# Design review: an antibody Fv against ThiS

The target was ThiS, a small sulfur carrier protein, from the archaeal family Natrialbaceae. The site was mostly loop, mixing hydrophobic and charged side chains beside a short stretch of strand.

Target sequence: MQVTCELYGPLREAAGGKSHDREVDADATVGDVFKSLADESPELEQLLFDDDGFSESVTVMQNGRNVVFEDGPETPVADGDVLAASPPAEGG

Starting Fv: VH: QITLKESGPTLVKPTQTLTLTCTVSGFSLSSYVMNWIRQPPGKALEWLGVINTKGNAYYNAAFMSRLTITKDNSKNQVVLTMNNMDPVDTATYYCARNGGGDEPNAFDYWGQGTLVTVSS VL: DIQMTQSPSSLSASVGDRVTITCKASQDVGKRLAWYQQKPGKAPKLLIYDASSRHTGVPDRFSGSGYGTDFTFTISSLQPEDIATYFCQQLFYAPATFGQGTKLEIK

Here is the predicted structure of the unmutated complex.
Amino acid sequence: MQVTCELYGPLREAAGGKSHDREVDADATVGDVFKSLADESPELEQLLFDDDGFSESVTVMQNGRNVVFEDGPETPVADGDVLAASPPAEGG
Amino acid sequence: QITLKESGPTLVKPTQTLTLTCTVSGFSLSSYVMNWIRQPPGKALEWLGVINTKGNAYYNAAFMSRLTITKDNSKNQVVLTMNNMDPVDTATYYCARNGGGDEPNAFDYWGQGTLVTVSS
Amino acid sequence: DIQMTQSPSSLSASVGDRVTITCKASQDVGKRLAWYQQKPGKAPKLLIYDASSRHTGVPDRFSGSGYGTDFTFTISSLQPEDIATYFCQQLFYAPATFGQGTKLEIK
């Protein structure tokens, strides 16, 4: 199935672009998708993840929903989903 | 019929640890994300944290050092533990679930709440 | 954290009046904005989710609109049972944050 990943700020720079289309397995999670991107960029991996999942320094979204209020990295993806990762919401 | 009910002590002394239990029925904790929220008297609601269907918890940074949320799916219980209580922690404590289906971006069912007073 | 600012903080209106309450987010929260009704001593009740969608069983006199930072909640014809505090909540960013509420009274 196809998903789109949008990366913002330092994450976009680390990934080499804003928008990345990924073909993933039917049982893939949000975490699996971002891991596949991070496998291609050590800098992106350091920005996205810590020992316990997604870094507290980033906001990760599925179709405009913060995954903190879903299953975090274990949130299932569906065909046509738009995933996003961006710097923290507030501050400047 | 969906129900959530908070239970635990109503009076706690400063520095003590608060433990509250949310008991649910009419849905499975393996399928729904659960939240703890509090409301100090006369003030806005404050989100404390969430525990997801996989048992992973995320906390409001303001409370993170004092707060633990766990659950037992087989007992239909979500447990809040809050260390080092202070009089400013006096509030009504609620558990609430995230909506399913079309309403995942809101808390669709809340418990009745339990008032916890922190006083000498 | 995202600050949610409600206006007005309180208001009085007559039965049958149209009531409007606004909520402003300090940053863009898309449509991830809910409205709740809370009566004294009771848990909040969900009225509106995703800015404009009514929760099941909510009377159609309650409505919401908005996107991004500016949101409006409306009661089209105020009823005696609508005495309560109303507040907004964003669920786009963590922590989830709530408006301080608008206390509605019937005069």

Binder residues are marked VH or VL and numbered sequentially along each chain. All structures, and the effect of every mutation, were inferred from computational predictions rather than measured. Each candidate was made from, and compared with, the baseline, meaning the best design up to that point.

## The CDRs around the target's Asn63 to Asp71 loop

VL R32K gave what was likely a poorer binder than the baseline. In CDR-L1, VL Arg32 had hydrogen-bonded to the backbone of target Asn63 and Gly64, whereas lysine only rested against Gly64. A backbone hydrogen bond appeared between VL Asp1 and target Glu90 but did not make up the difference. Since the charge was conserved, the loss probably reflected arginine's longer reach and extra hydrogen-bond donors.

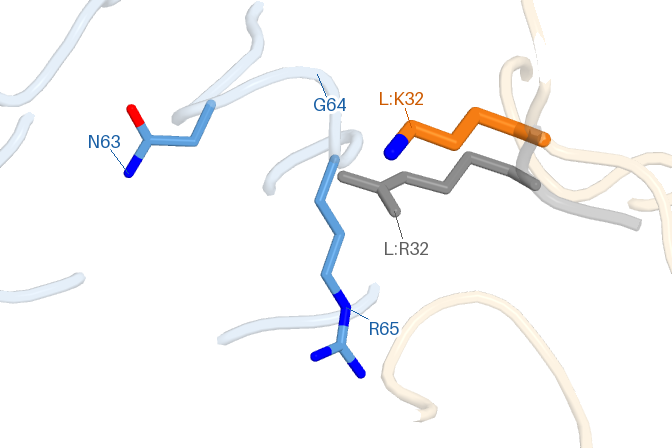
VL R32K beside target Asn63, Gly64 and Arg65, with the old side chain in gray, the new one in orange and the target in blue. The close-ups each come from a single predicted structure, whose polar contacts are dashed; the discussion ignores those that don't recur across predictions.

VH V33H sharply lowered predicted binding. In CDR-H1, VH Val33 had sat against target Phe69 and Glu70, and with histidine the complex could not be modelled reliably. A rigid ring may have been hard to fit where the compact valine lay.

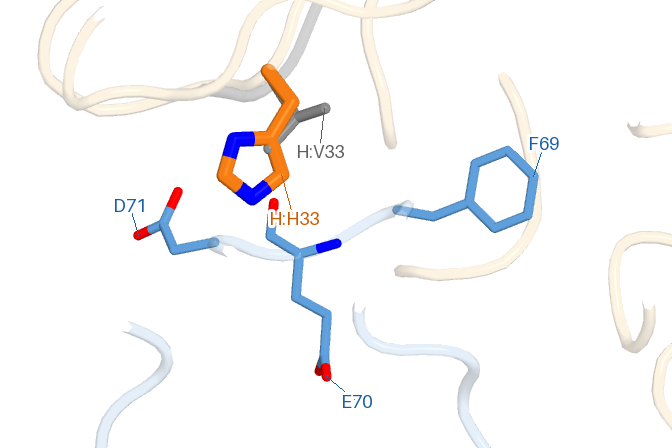
VH V33H laid onto the baseline pose, with target Phe69, Glu70 and Asp71.

Predicted binding after VL A96I was far worse than that of the baseline. VL Ala96, in CDR-L3, had only grazed target Phe69. Isoleucine left the docking uncertain, suggesting that this light contact did not mean there was room for a larger, branched side chain.

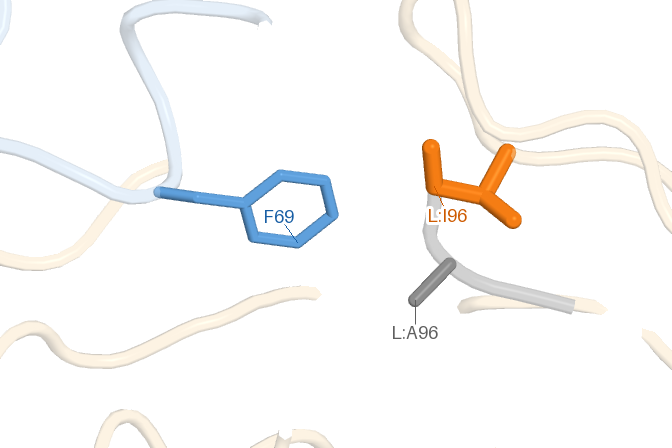
VL A96I beside target Phe69.

The prediction for VL R32W was that binding went down. No dependable structure emerged to show what replaced the arginine's bonds to target Asn63 and Gly64. A bulky, neutral indole was probably a poor substitute for a flexible donor reaching toward the backbone.

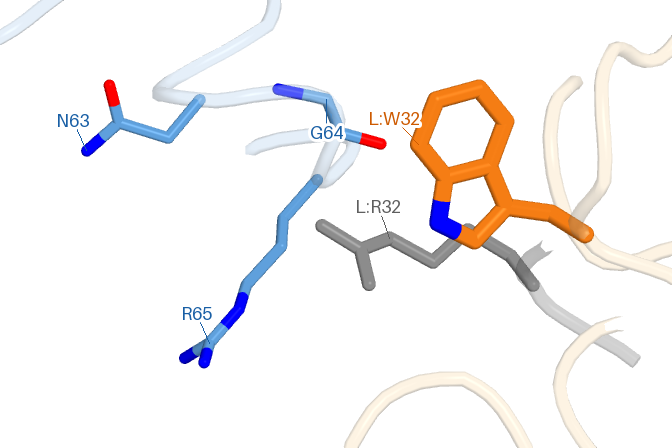
VL R32W with target Asn63, Gly64 and Arg65.

With VH P104E, expected affinity fell steeply. VH Pro104, in CDR-H3, had leaned on target Arg65. Glutamate could in principle pair with that arginine, but no trustworthy binding arrangement was found. Proline's restraint on the loop may have mattered more than a complementary charge.

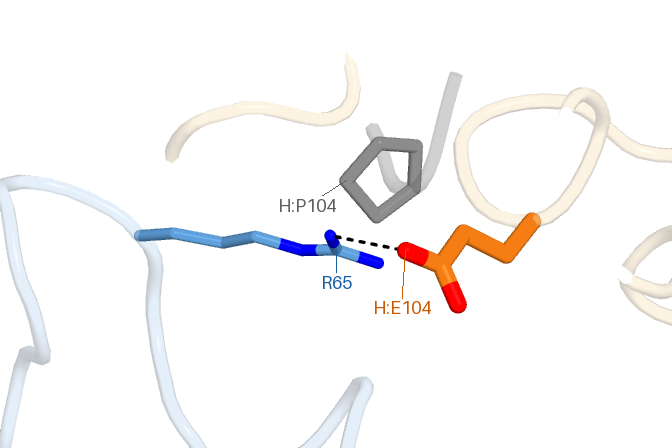
VH P104E beside target Arg65.

For VL R32H, computed binding deteriorated greatly relative to the baseline, and the Fv's placement became uncertain. Histidine is short and mostly neutral, so it probably could not reach the backbone of target Asn63 and Gly64 as arginine had. The contacts did not explain why it fared worse than tryptophan.

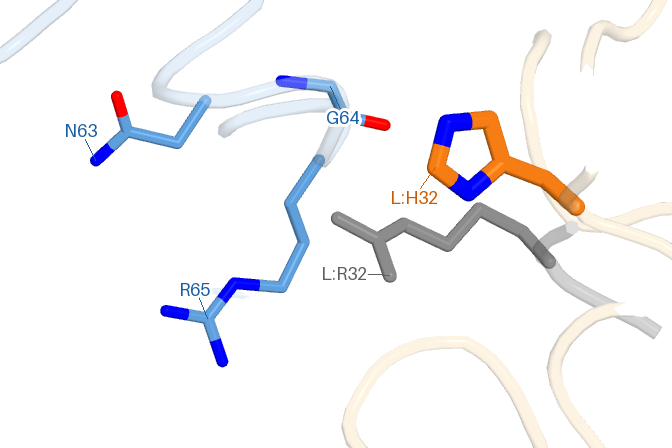
VL R32H with target Asn63, Gly64 and Arg65.

## CDR-L3 at target Thr59 and Ala89

VL Y93M likely made a much poorer binder than the baseline, which was still the starting Fv. VL Tyr93 had lain across target Thr59, on the strand, and Ala89, in a loop. Methionine yielded no reliable complex, perhaps because a flexible chain could not reproduce that broad, flat contact.

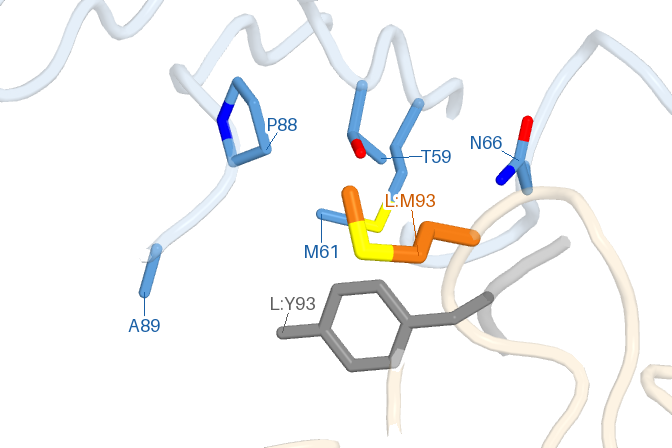
VL Y93M among target Thr59, Met61, Asn66, Pro88 and Ala89.

VL Y93S lowered predicted binding. Serine kept a hydroxyl but was presumably too short to span target Thr59 and Ala89, and its binding mode was unresolved. Why it cost less than methionine was unclear from the contacts.

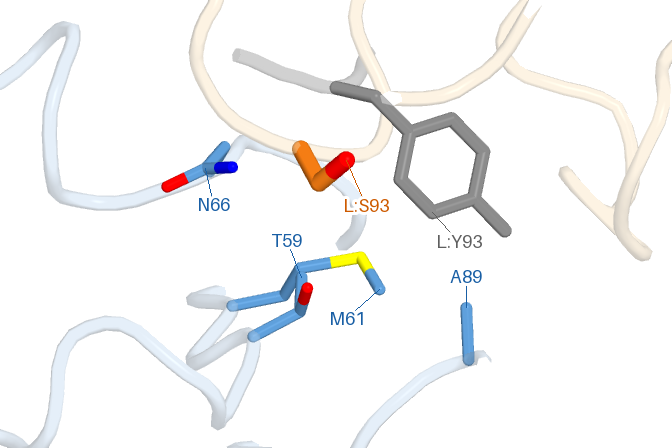
VL Y93S among target Thr59, Met61, Asn66 and Ala89.

After VL Y93F, modelled binding was worse than the baseline's. Phenylalanine kept the contact with target Ala89 but lost Thr59. Elsewhere, VH Met64 met target Glu56, while VL Asp1 formed a backbone hydrogen bond with target Gly91 and touched Gly92, without offsetting the loss. Together, these substitutions suggested that the position needed both the ring and its hydroxyl.

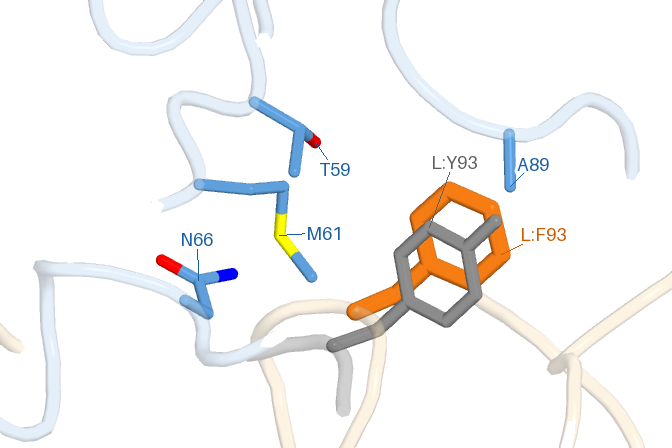
VL Y93F among target Thr59, Met61, Asn66 and Ala89.

## The surroundings of target Phe69

For VL L91W, the prediction had binding far down. VL Leu91, in CDR-L3, had helped enclose target Phe69, along with VL Ala94 and VH Trp47. The mutant could not be docked with confidence, and the indole plausibly crowded a hydrophobic pocket that was already filled.

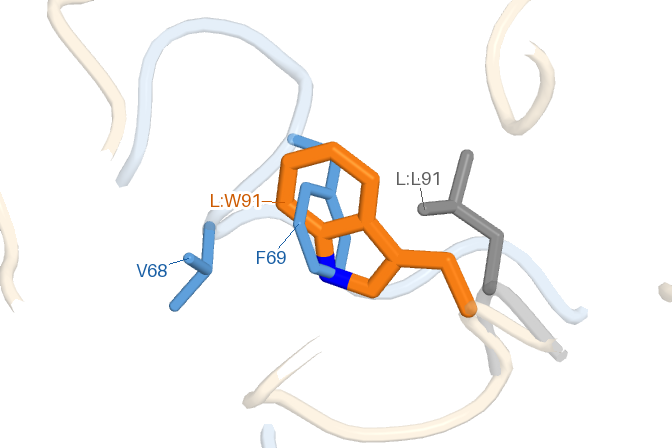
VL L91W laid onto the baseline pose, with target Val68 and Phe69.

When the binder carried VH V33Y, its predicted affinity fell sharply. Valine's fit against target Phe69 and Glu70 gave way to an ill-defined complex. As with histidine, an aromatic ring seemed too bulky or too rigid for this spot.

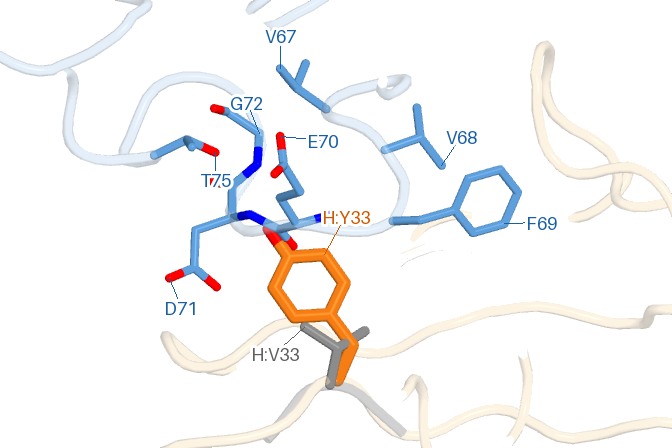
VH V33Y laid onto the baseline pose, with target Val67 through Gly72 and Thr75.

## The CDR3 loops near target Met61 and Arg65

With VL F92H, predicted binding improved, and this candidate became the baseline. VL Phe92 had touched target Met61 and hydrogen-bonded through its own backbone to target Asn66. Histidine kept the bond but gave up the Met61 contact, which VL Arg32 took over while losing its bond to target Asn63. A smaller, more polar ring may have suited this partly polar patch, though the contacts alone did not explain the gain.

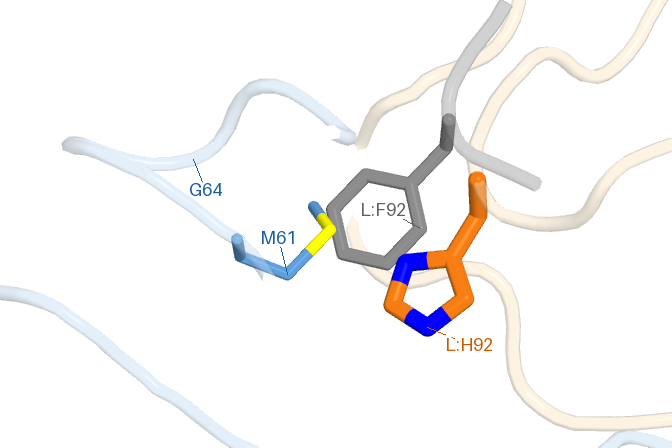
VL F92H beside target Met61 and Gly64.

VH P104E, repeated with VL His92 in place, likely gave a far poorer binder than the baseline. Replacing the proline that rested on target Arg65 again left no credible model of the complex, consistent with a role for proline in shaping CDR-H3.

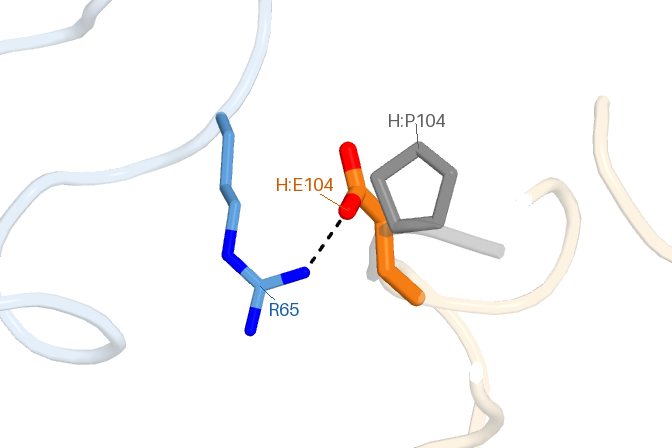
VH P104E with target Arg65.

VL H92W greatly lowered expected binding. Histidine's backbone bond to target Asn66 required no particular side chain, yet the tryptophan variant could not be placed reliably. Since phenylalanine and histidine had both fitted, the fused rings probably exceeded the available space.

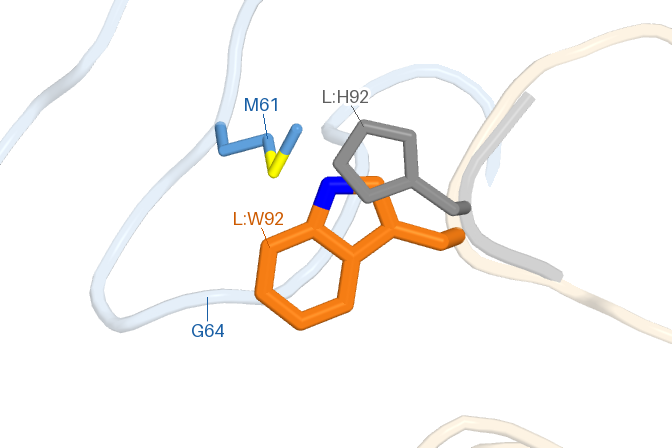
VL H92W beside target Met61 and Gly64.

## CDR-H2 along target Val68 to Pro73

Computed binding after VH N52W was better than that of the baseline, and the mutation was carried forward. VH Asn52 had touched only target Asp71. Tryptophan lay against target Val68, Asp71, Gly72 and Pro73 and hydrogen-bonded to the Val68 backbone. VH Asn98 also gained a bond to the backbone of target Phe69, while VH Val33 lost contact with target Phe69 and Glu70, and VH Lys54 with target Asp71. The indole's broad face and NH donor apparently outweighed those losses.

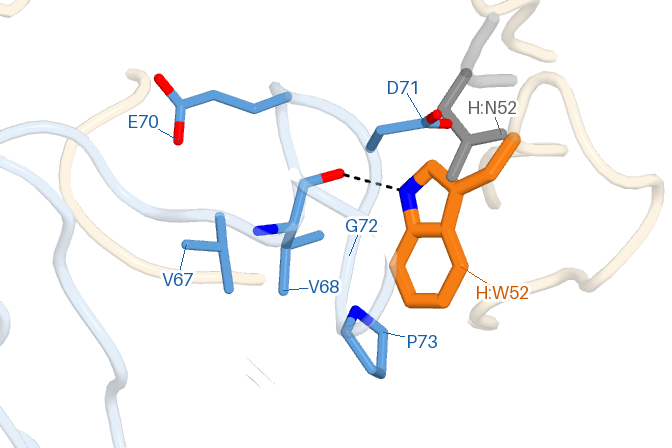
VH N52W with target Val67, Val68 and Glu70 through Pro73.

The call for VH W52L was that predicted binding dropped steeply. Leucine offered neither tryptophan's flat surface nor a donor for the target Val68 backbone, and the docking became uncertain. Hydrophobicity alone seemed insufficient here.

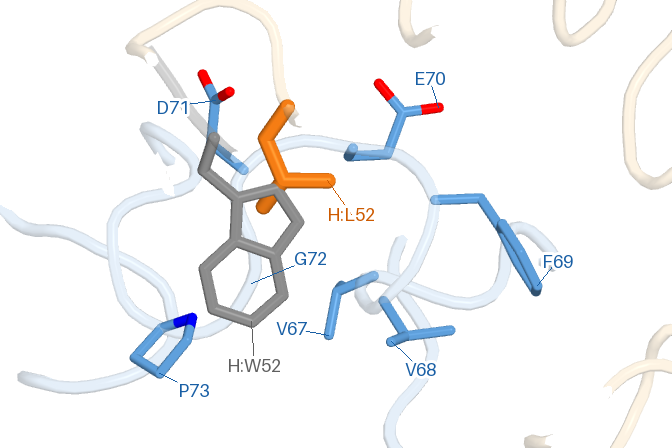
VH W52L with target Val67 through Pro73.

## CDR-L1 and CDR-H1

With VL K31I, expected affinity rose, and the mutation joined the baseline. Neither lysine nor isoleucine made a lasting contact with the target from this CDR-L1 position, but VL Asp50, in CDR-L2, gained a salt bridge to target Arg65. The effect was probably indirect: removing a positive charge may have freed the aspartate or eased the arginine's approach.

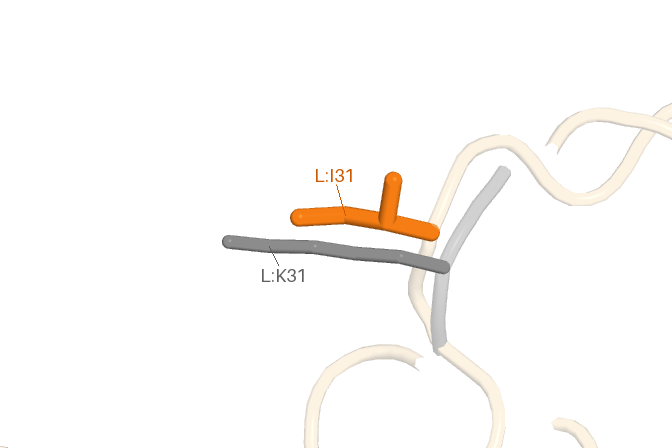
VL K31I, with no target residue close enough to be drawn.

For VH V33Q, predicted binding remained about unchanged, and the baseline kept valine. VH Val33 by then rested against target Asp71. Glutamine hydrogen-bonded to that aspartate and to the backbone of target Glu70, which it also lay against, while VH Asn105 lost contact with target Arg65. Burying and ordering a polar side chain may have cancelled the benefit of the new bonds. Flexibility might explain why glutamine was tolerated where rings were not, although those were tested on an earlier baseline.

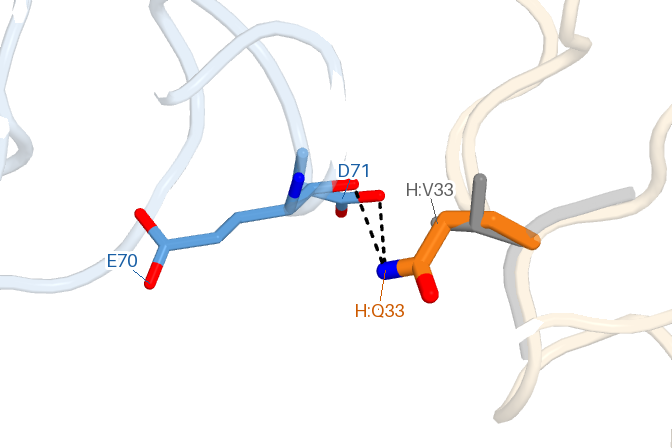
VH V33Q beside target Glu70 and Asp71.

## The interface as a whole

The best design combined VL F92H, VH N52W and VL K31I. It was predicted to bind far better than the starting Fv, and its interface was modelled with confidence.

Final Fv: VH: QITLKESGPTLVKPTQTLTLTCTVSGFSLSSYVMNWIRQPPGKALEWLGVIWTKGNAYYNAAFMSRLTITKDNSKNQVVLTMNNMDPVDTATYYCARNGGGDEPNAFDYWGQGTLVTVSS VL: DIQMTQSPSSLSASVGDRVTITCKASQDVGIRLAWYQQKPGKAPKLLIYDASSRHTGVPDRFSGSGYGTDFTFTISSLQPEDIATYFCQQLHYAPATFGQGTKLEIK

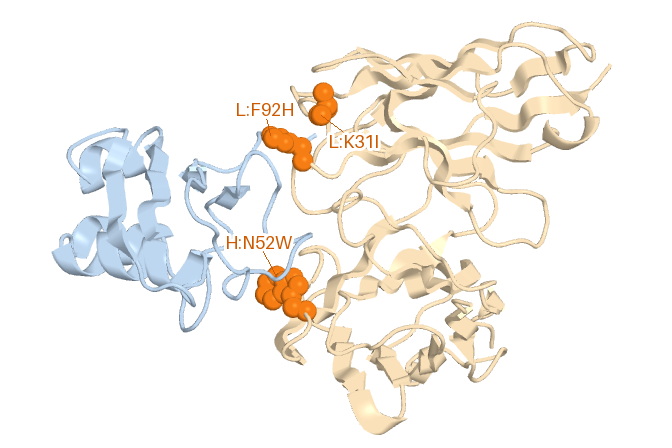
The whole final complex, with the target in pale blue, the binder in pale orange and the side chains that differ from the start as orange spheres.

The predictions favored a close hydrophobic fit around target Val68 and Phe69, supplied by VH Trp47 and Tyr58 and by VL Leu91, Ala94 and Ala96. Beside it, they favored tryptophan at VH 52, to cover the target loop and bond to its backbone, with VH Thr53 hydrogen-bonding to target Asp71. On VL, the preferred side chains were arginine at 32 for the target Gly64 backbone, histidine at 92 beside target Asn66 and Met61 (which it touched in the final model), and tyrosine at 93 across target Thr59 and Ala89. Target Arg65 paired with VL Asp50 once VL 31 was neutral.

The predictions disfavored aromatic rings at VH 33, where valine or glutamine served, and extra bulk at VL 91, 92 or 96. They also went against leucine at VH 52, glutamate in place of VH Pro104, and every replacement tried for VL Arg32 or Tyr93. Overall, they favored compact side chains around target Phe69, with a broad ring and hydrogen-bond donors along the adjoining loop backbone.